Target, beta-D-galactosidase from Lactobacillaceae: MEFGLSKNHTNNIKVQERIQIALDWLDSKSTEELLAEKIGNKVISDGVELRFQSYDSREYDTMNYETHREHVDIHYMIKGAEWVRWADEGTADQVSEYDPEIEIQFFGHPKSQHGKALLTDRHYATFYPDDLHAAHGVVDGKIGHNRKVVVKVAIN

Starting binder, an 86-residue minibinder: GIIVRMTVTNLRGTVVSEEQLDINFDGEGDEADGLYIPVATPDVEVDVEVELPPDYDPDRYTVTVTVEFVPAANYLRVRVRRTLRQ

Backbone model:
Amino acid sequence: MEFGLSKNHTNNIKVQERIQIALDWLDSKSTEELLAEKIGNKVISDGVELRFQSYDSREYDTMNYETHREHVDIHYMIKGAEWVRWADEGTADQVSEYDPEIEIQFFGHPKSQHGKALLTDRHYATFYPDDLHAAHGVVDGKIGHNRKVVVKVAIN
Amino acid sequence: GIIVRMTVTNLRGTVVSEEQLDINFDGEGDEADGLYIPVATPDVEVDVEVELPPDYDPDRYTVTVTVEFVPAANYLRVRVRRTLRQ
């Protein structure tokens, strides 16, 4: 599924190949193997970094949306459940300046059209540069513990 | 590389986030990296542990980790700098 502003579609072959590398690598592993990966980051190919995470889900009202300018994010659930939320660029006000050292900018909640998807075991969501996104969302008001991979795909 | 482990605990003693960053600085000069950790409130305790790689030269470099609450956005900024000693 793809959902977004039509002008923001990408045909960058290098980025698409890196996305393919990341998803193929993840699909080549069992859930048990992925759960055994050490928390932290791991480079599997040029421009493809996996960040293995362990965290509790959070209430939506405690979140801001984020964007990246130099990377595509892939949120890949190993085990758990969370809402991943998306909004178009320009639908929320910034609440921070862009941080070039950490490559991130934060935004408030969208004032117009936005979406969410339920991210569960072996599902993924891809966020391109300037996509506003917010992950970690509690499901049914119940905090759960999640093991997830965030893939950072360099655009250059 | 440089391993930075962070544990965020609320005032009731519950761990609300665990983060780890493995930083591989490949240049010879000053470099920086880090992460932002979302928090619901500034009323948290943050424990930071740093593990330096075996080839780290303490006579040549200093590693500094800073943690700052950014109130406008409800997150902690964790910045890791490796700088040349003067």

The site has two neighboring parts. One includes target residues K38 to N41 and the strand around S54 to D56, and the binder's second strand runs along it. The other combines the nonpolar target residues I102, I104 and F106 with the acidic D99 and E101, and is bordered by R58, T62 and N64. At the start, binder Y36 lies against the nonpolar group and hydrogen-bonds to target D99, while binder R79 and R81 form salt bridges with target E101.

All structures and binding outcomes here come from computation, and none is a measurement. Each design makes substitutions in the baseline, the best binder so far, and is compared with it.

Q: What does Q20→E do in the binder's second strand?

A: Predicted binding is essentially unchanged. Q20 hydrogen-bonds to the backbone of target I39 and lies against I39 and G40. Glutamate keeps the G40 contact but trades those with I39 for a salt bridge to target K38. The exchange appears even, and the baseline keeps Q20.

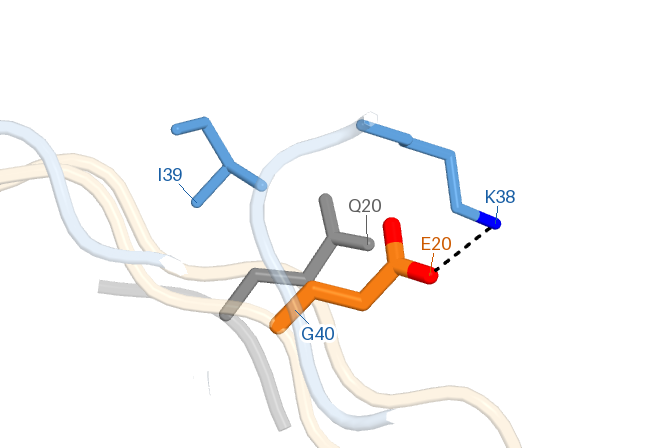
Q20→E beside target K38, I39 and G40, with the old side chain in gray, the new one in orange and target residues in blue, as in the other close-ups. These views use one predicted model apiece and draw its polar contacts as dashes; the description keeps to bonds found in a majority of the models.

Q: How do E18→L, G34→A and Y75→F fare together?

A: The design ranks worse and is set aside. In the baseline, E18 in the second strand grazes target S54, G34 in the third grazes target I102, and Y75 in the sixth rests on target F106. The variant cannot be placed reliably on the target, so its contacts are unknown and no single substitution can be blamed.

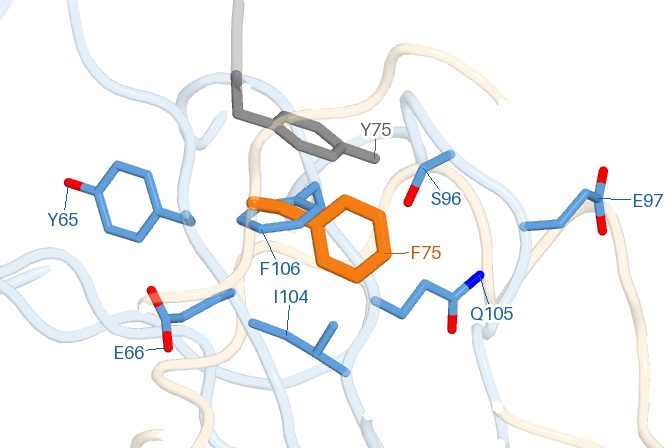
Y75→F laid onto the baseline's pose, near target residues including E66, I104 and F106.

Q: What follows from A73→L, in the loop before the sixth strand?

A: This design is predicted to bind more tightly. Alanine offers only a backbone hydrogen bond to target N64. Leucine preserves that bond and also reaches target F106, probably covering nonpolar surface that a methyl group leaves open. L73 enters the baseline.

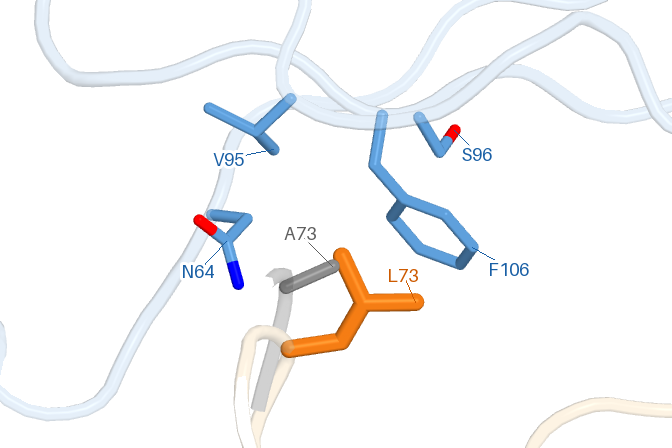
A73→L with target N64, V95, S96 and F106.

Q: What is the effect of R79→L in the sixth strand?

A: Predicted binding is much stronger. R79 forms salt bridges with target D99 and E101, whereas leucine lies against E101 and I102. Binder R77 now pairs with both acids, so a plausible reading is that one arginine satisfies the charges while leucine adds nonpolar contact.

Elsewhere, binder Q20 regains its bond to the target I39 backbone, while binder V16, A32 and P38 lose contacts with target D56, E101 and H136, respectively. L79 is carried forward.

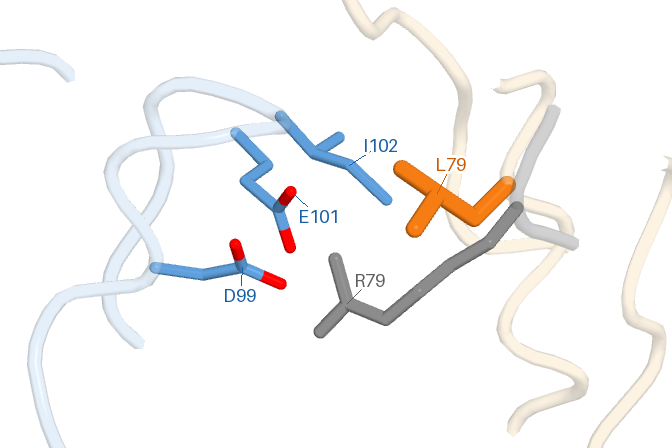
R79→L with target D99, E101 and I102.

Q: And D33→S, in the third strand?

A: It is expected to hurt, and D33 stays. Either residue only brushes target E101. Binder L79 loses its contact with target I102, which may contribute, but the contacts at position 33 offer no explanation.

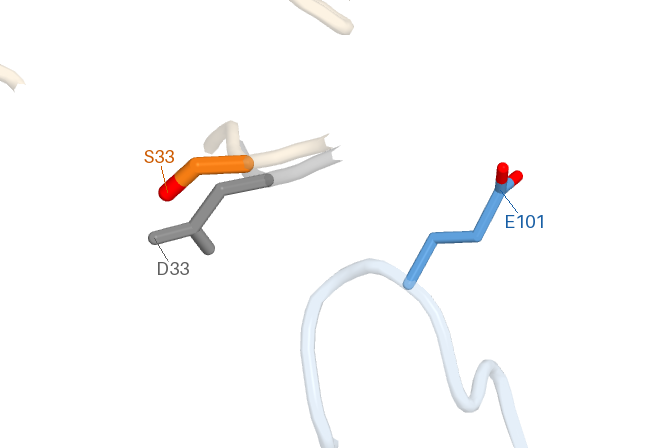
D33→S near target E101.

Q: What happens with R77→D in the sixth strand?

A: The calculation strongly disfavors it. R77 bridges to target D99 and E101 and lies along I102, and with aspartate no dependable bound arrangement emerges. A short, negative side chain would likely lose those contacts and repel both acids. The baseline retains R77.

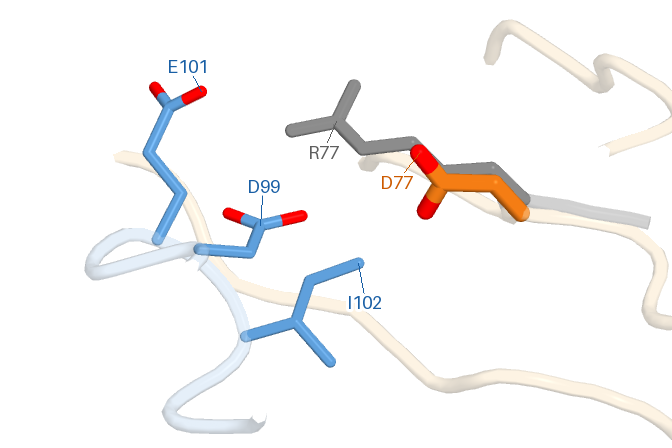
R77→D laid onto the baseline's pose, with target D99, E101 and I102.

Q: How does the combination of R5→E, T14→R, A40→S and P58→L compare?

A: It ranks better, and all four join the baseline. None of the replaced residues holds a consistent contact with the target. Two of the new ones, both in loops, do: R14 forms a salt bridge with target D56, and S40 hydrogen-bonds to target R58 and T62 while resting against T62. Binder E5, in the first strand, and L58, in a loop, remain uninvolved.

Binder V16 recovers its backbone pairing with target D56, A32 again meets target E101, and N74 bonds to the target T62 backbone, although Q20 loses its bond to target I39. The added polar contacts are a reasonable explanation, but no substitution is tested alone.

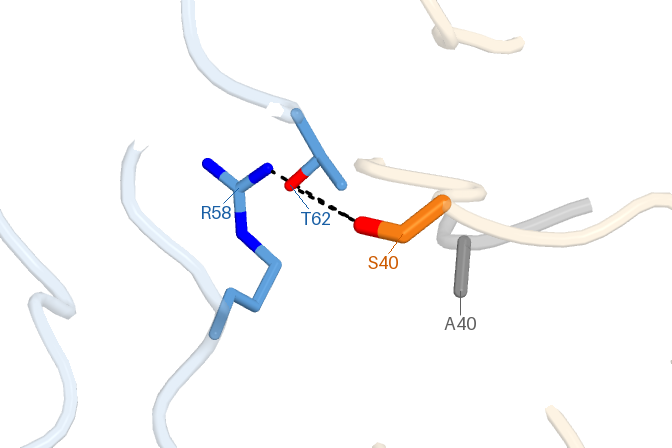
A40→S with target R58 and T62.

Q: Does A72→E, in the loop beside L73, change anything?

A: The ranking hardly moves. Neither residue engages the target, so the added charge seems to have no partner. A72 remains.

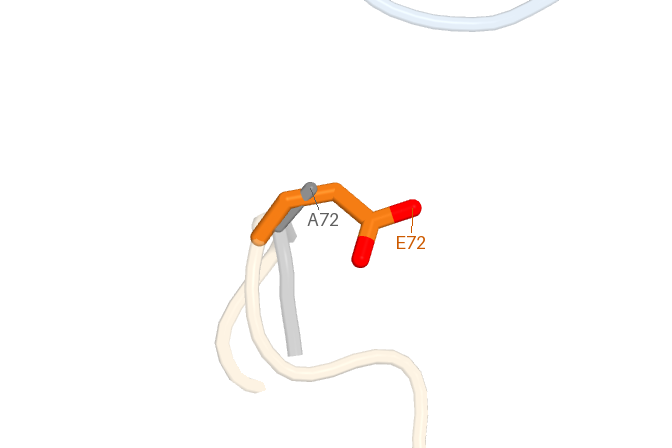
A72→E, with no target residue close enough to draw.

Q: What about E45→D in the fourth strand?

A: Predicted binding stays about level. The substitution shortens an acidic side chain that makes no lasting contact with the target in either form. The baseline keeps E45.

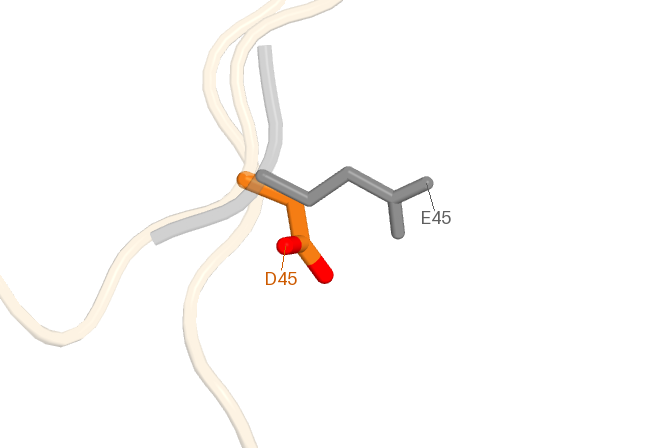
E45→D, with no target residue near enough to show.

Q: What does R81→D do in the sixth strand?

A: It is expected neither to help nor to hurt appreciably, and R81 stays. A salt bridge with target E101 gives way to two negative charges near each other. The contacts do not explain this tolerance, but the contrast with R77→D suggests that salt bridges to the same acid can differ greatly in value.

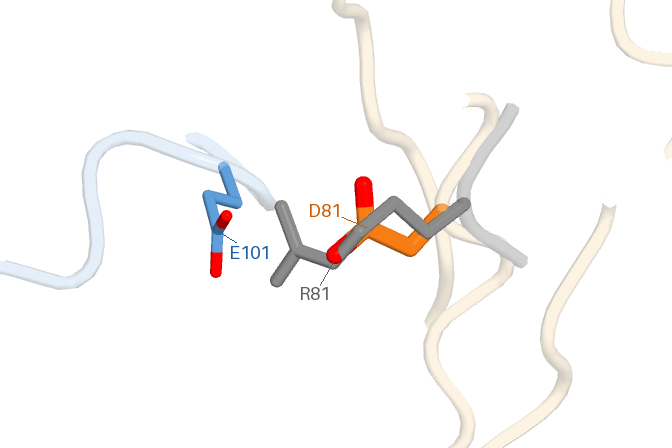
R81→D near target E101.

Q: How do E19→A, L21→A and A32→L perform as a set?

A: Predicted binding is weaker, so none is adopted. Positions 19 and 21, in the second strand, touch the target only lightly, and the alanines give up marginal contacts with target Q53 and R51. In the third strand, L32 meets target E101 just as A32 does.

The larger change is at binder Y36, which loses target D99 and I102 and hydrogen-bonds to target E66 instead. That shift may be the cost, though its cause is not isolated.

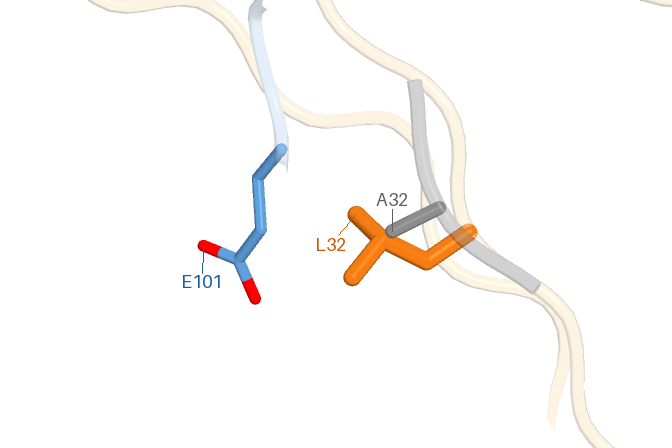
A32→L beside target E101.

Q: What is the result of R81→K?

A: The calculation has no real preference. Lysine keeps the positive charge and the salt bridge to target E101. Since aspartate is also tolerated, this sixth-strand position appears undemanding. R81 is retained.

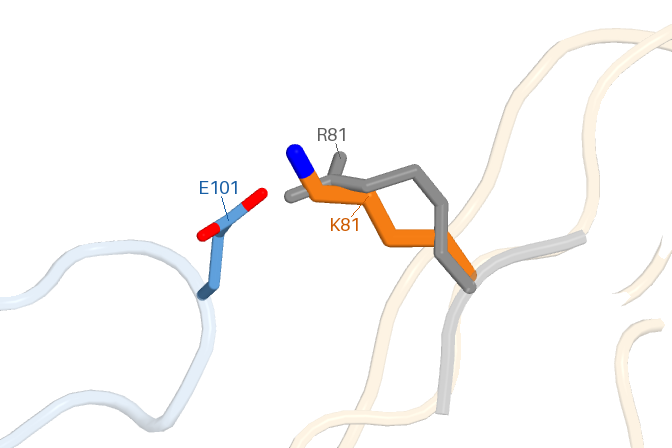
R81→K with target E101.

Q: What comes of E18→D, E19→Q and Y75→W?

A: The design is predicted to bind more weakly and is dropped. D18 keeps the backbone pairing with target S54, and Q19 stays at the fringe of target I39 and Q53. W75 still rests on target F106 and adds a hydrogen bond to target N64, while binder Q20 gains contact with target I39.

However, binder L73 loses its backbone bond to target N64. The larger ring may disturb that loop, but the other two substitutions could also contribute.

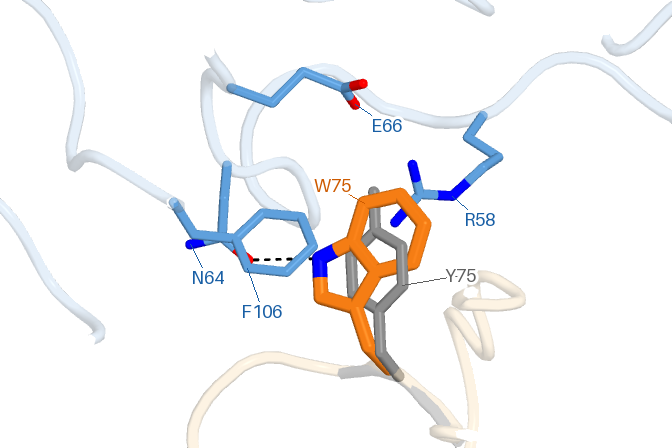
Y75→W with target R58, N64, E66 and F106.

Q: How does the binder fare with M6→V, D33→S and V70→N?

A: The calculation favors this design, which becomes the baseline. Positions 6 and 70, in the first and fifth strands, have no regular contact with the target before or after, and position 33 still just skims target E101.

The contacts do not account for the gain, which might arise within the binder's own fold. D33→S ranks worse when made alone in an earlier baseline, so serine cannot be assumed to help here.

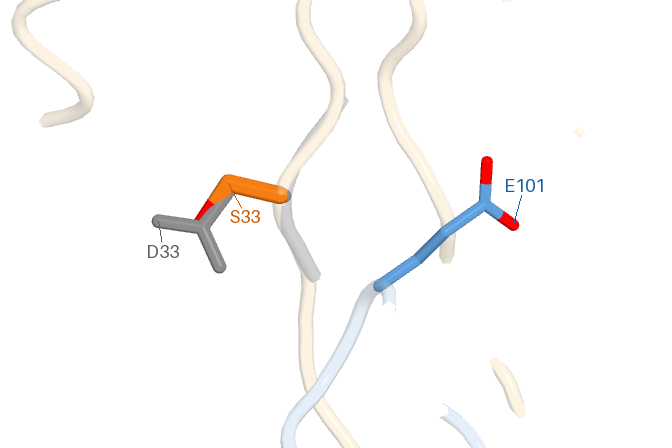
D33→S beside target E101.

Q: What does E5→R, restoring the starting residue, do?

A: It makes little difference to the ranking, and E5 stays. Neither side chain holds on to the target from this first-strand position. That suggests R5→E contributes little to the earlier combination containing it.

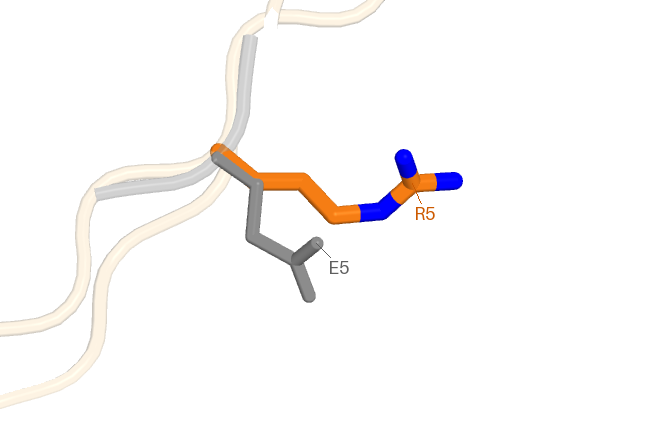
E5→R, with no target residue within drawing range.

Q: Where do E19→P, L79→Y and R81→H leave the design?

A: It ranks far worse, and the baseline stands. Y79 only grazes target E101 and lacks leucine's contact with target I102, while H81 makes no salt bridge. P19 loses its light contacts, and nearby binder L21 comes away from target N41.

Proline has no backbone NH and may distort the second strand, and tyrosine may fit poorly where leucine sits. Given the tolerance at position 81, these are the likelier causes.

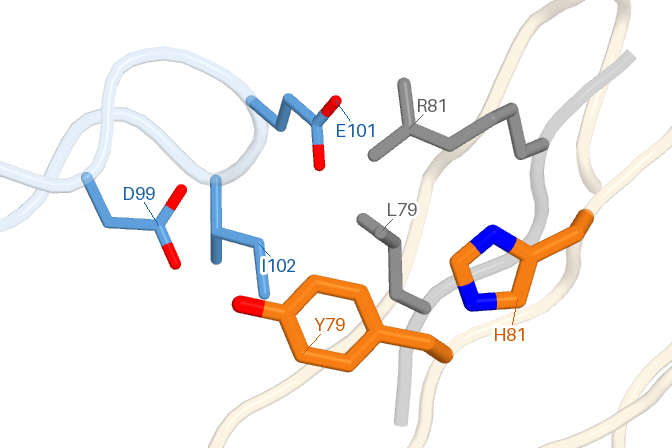
L79→Y and R81→H with target D99, E101 and I102.

Q: What about L21→A, L79→M and R81→M?

A: Together they are expected to hurt, and none is kept. A21 retains only a faint contact with target N41, M79 meets target E101 but misses I102, and M81 cannot form a salt bridge. New hydrogen bonds, from binder G34 to the target E101 backbone and from S40 to target R58, apparently fail to compensate.

Binder Y36 again leaves target D99 and I102 for E66. Both designs showing this shift contain L21→A, which suggests a link without proving one.

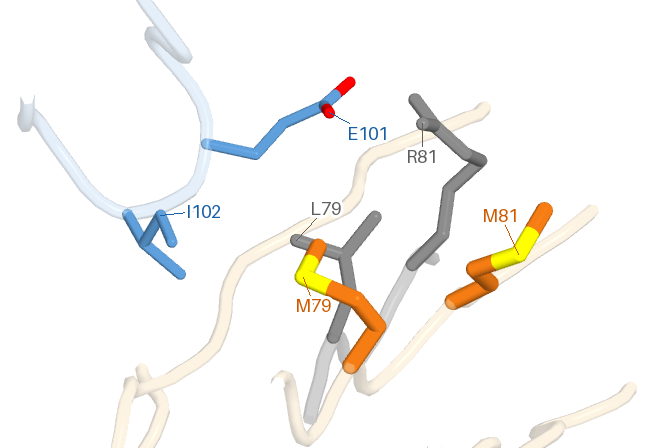
L79→M and R81→M with target E101 and I102.

Q: What is the outcome of V16→T, L21→P, D22→Q and Y36→L?

A: Predicted binding is much weaker, and the baseline is unchanged. In the second strand, T16 keeps the backbone pairing with target D56 but no longer nestles against that residue. P21 and Q22 scarcely reach target N41, and the backbone bond from position 22 disappears. In the third strand, L36 still contacts target I104 and F106 but loses I102 and, lacking a hydroxyl, the bond to D99.

Binder Q20 also leaves target G40, and L79 leaves target I102. Both parts of the interface lose contacts, so the drop cannot be assigned to one substitution.

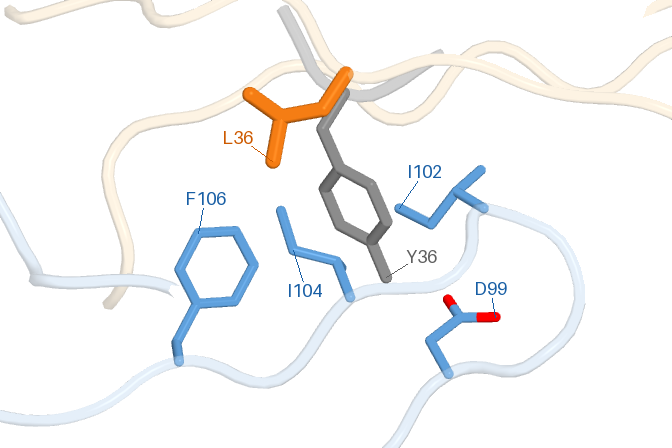
Y36→L with target D99, I102, I104 and F106.

The best design overall is the baseline reached with M6→V, D33→S and V70→N, which also carries R5→E, T14→R, A40→S, P58→L, A73→L and R79→L. It ranks far better than the start, and its interface is predicted with confidence.

Final binder: GIIVEVTVTNLRGRVVSEEQLDINFDGEGDEASGLYIPVSTPDVEVDVEVELPPDYDLDRYTVTVTVEFNPALNYLRVLVRRTLRQ

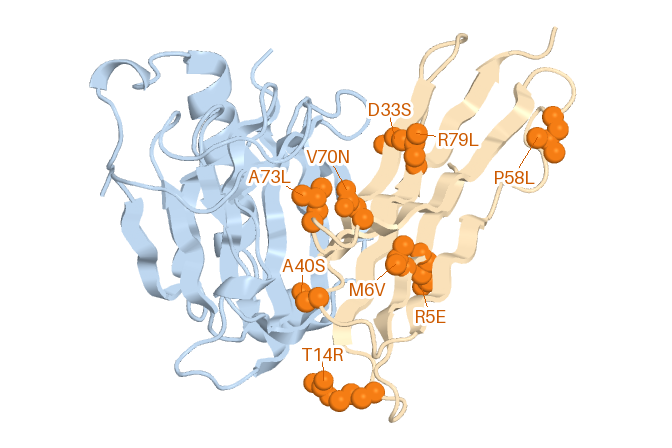
The whole final complex, with the target in pale blue, the binder in pale orange and side chains that differ from the start as orange spheres.

For this target, the predictions favor nonpolar coverage of I102, I104 and F106, with partners for the neighboring acids. The clearest evidence supports arginine at binder position 77, facing target D99 and E101, and leucines at 79 and 73, against target I102 and F106. Tyrosines at binder positions 36 and 75 complete this patch, although their replacements are tested only in combinations.

The favored designs also keep backbone hydrogen bonds from binder positions 16, 18 and 22 to target D56, S54 and N41, with binder L21 against N41. Arginine at binder position 14 suits target D56, and a small hydroxyl side chain at 40 suits target T62, though their support is shared. Binder positions 5, 20, 45, 72 and 81 tolerate the substitutions tried singly.

Above all, the calculation disfavors aspartate at binder position 77. With less certainty, it argues against proline in the second strand, alanine at 21, tyrosine or methionine at 79, and changes that draw binder Y36 away from target D99 and I102.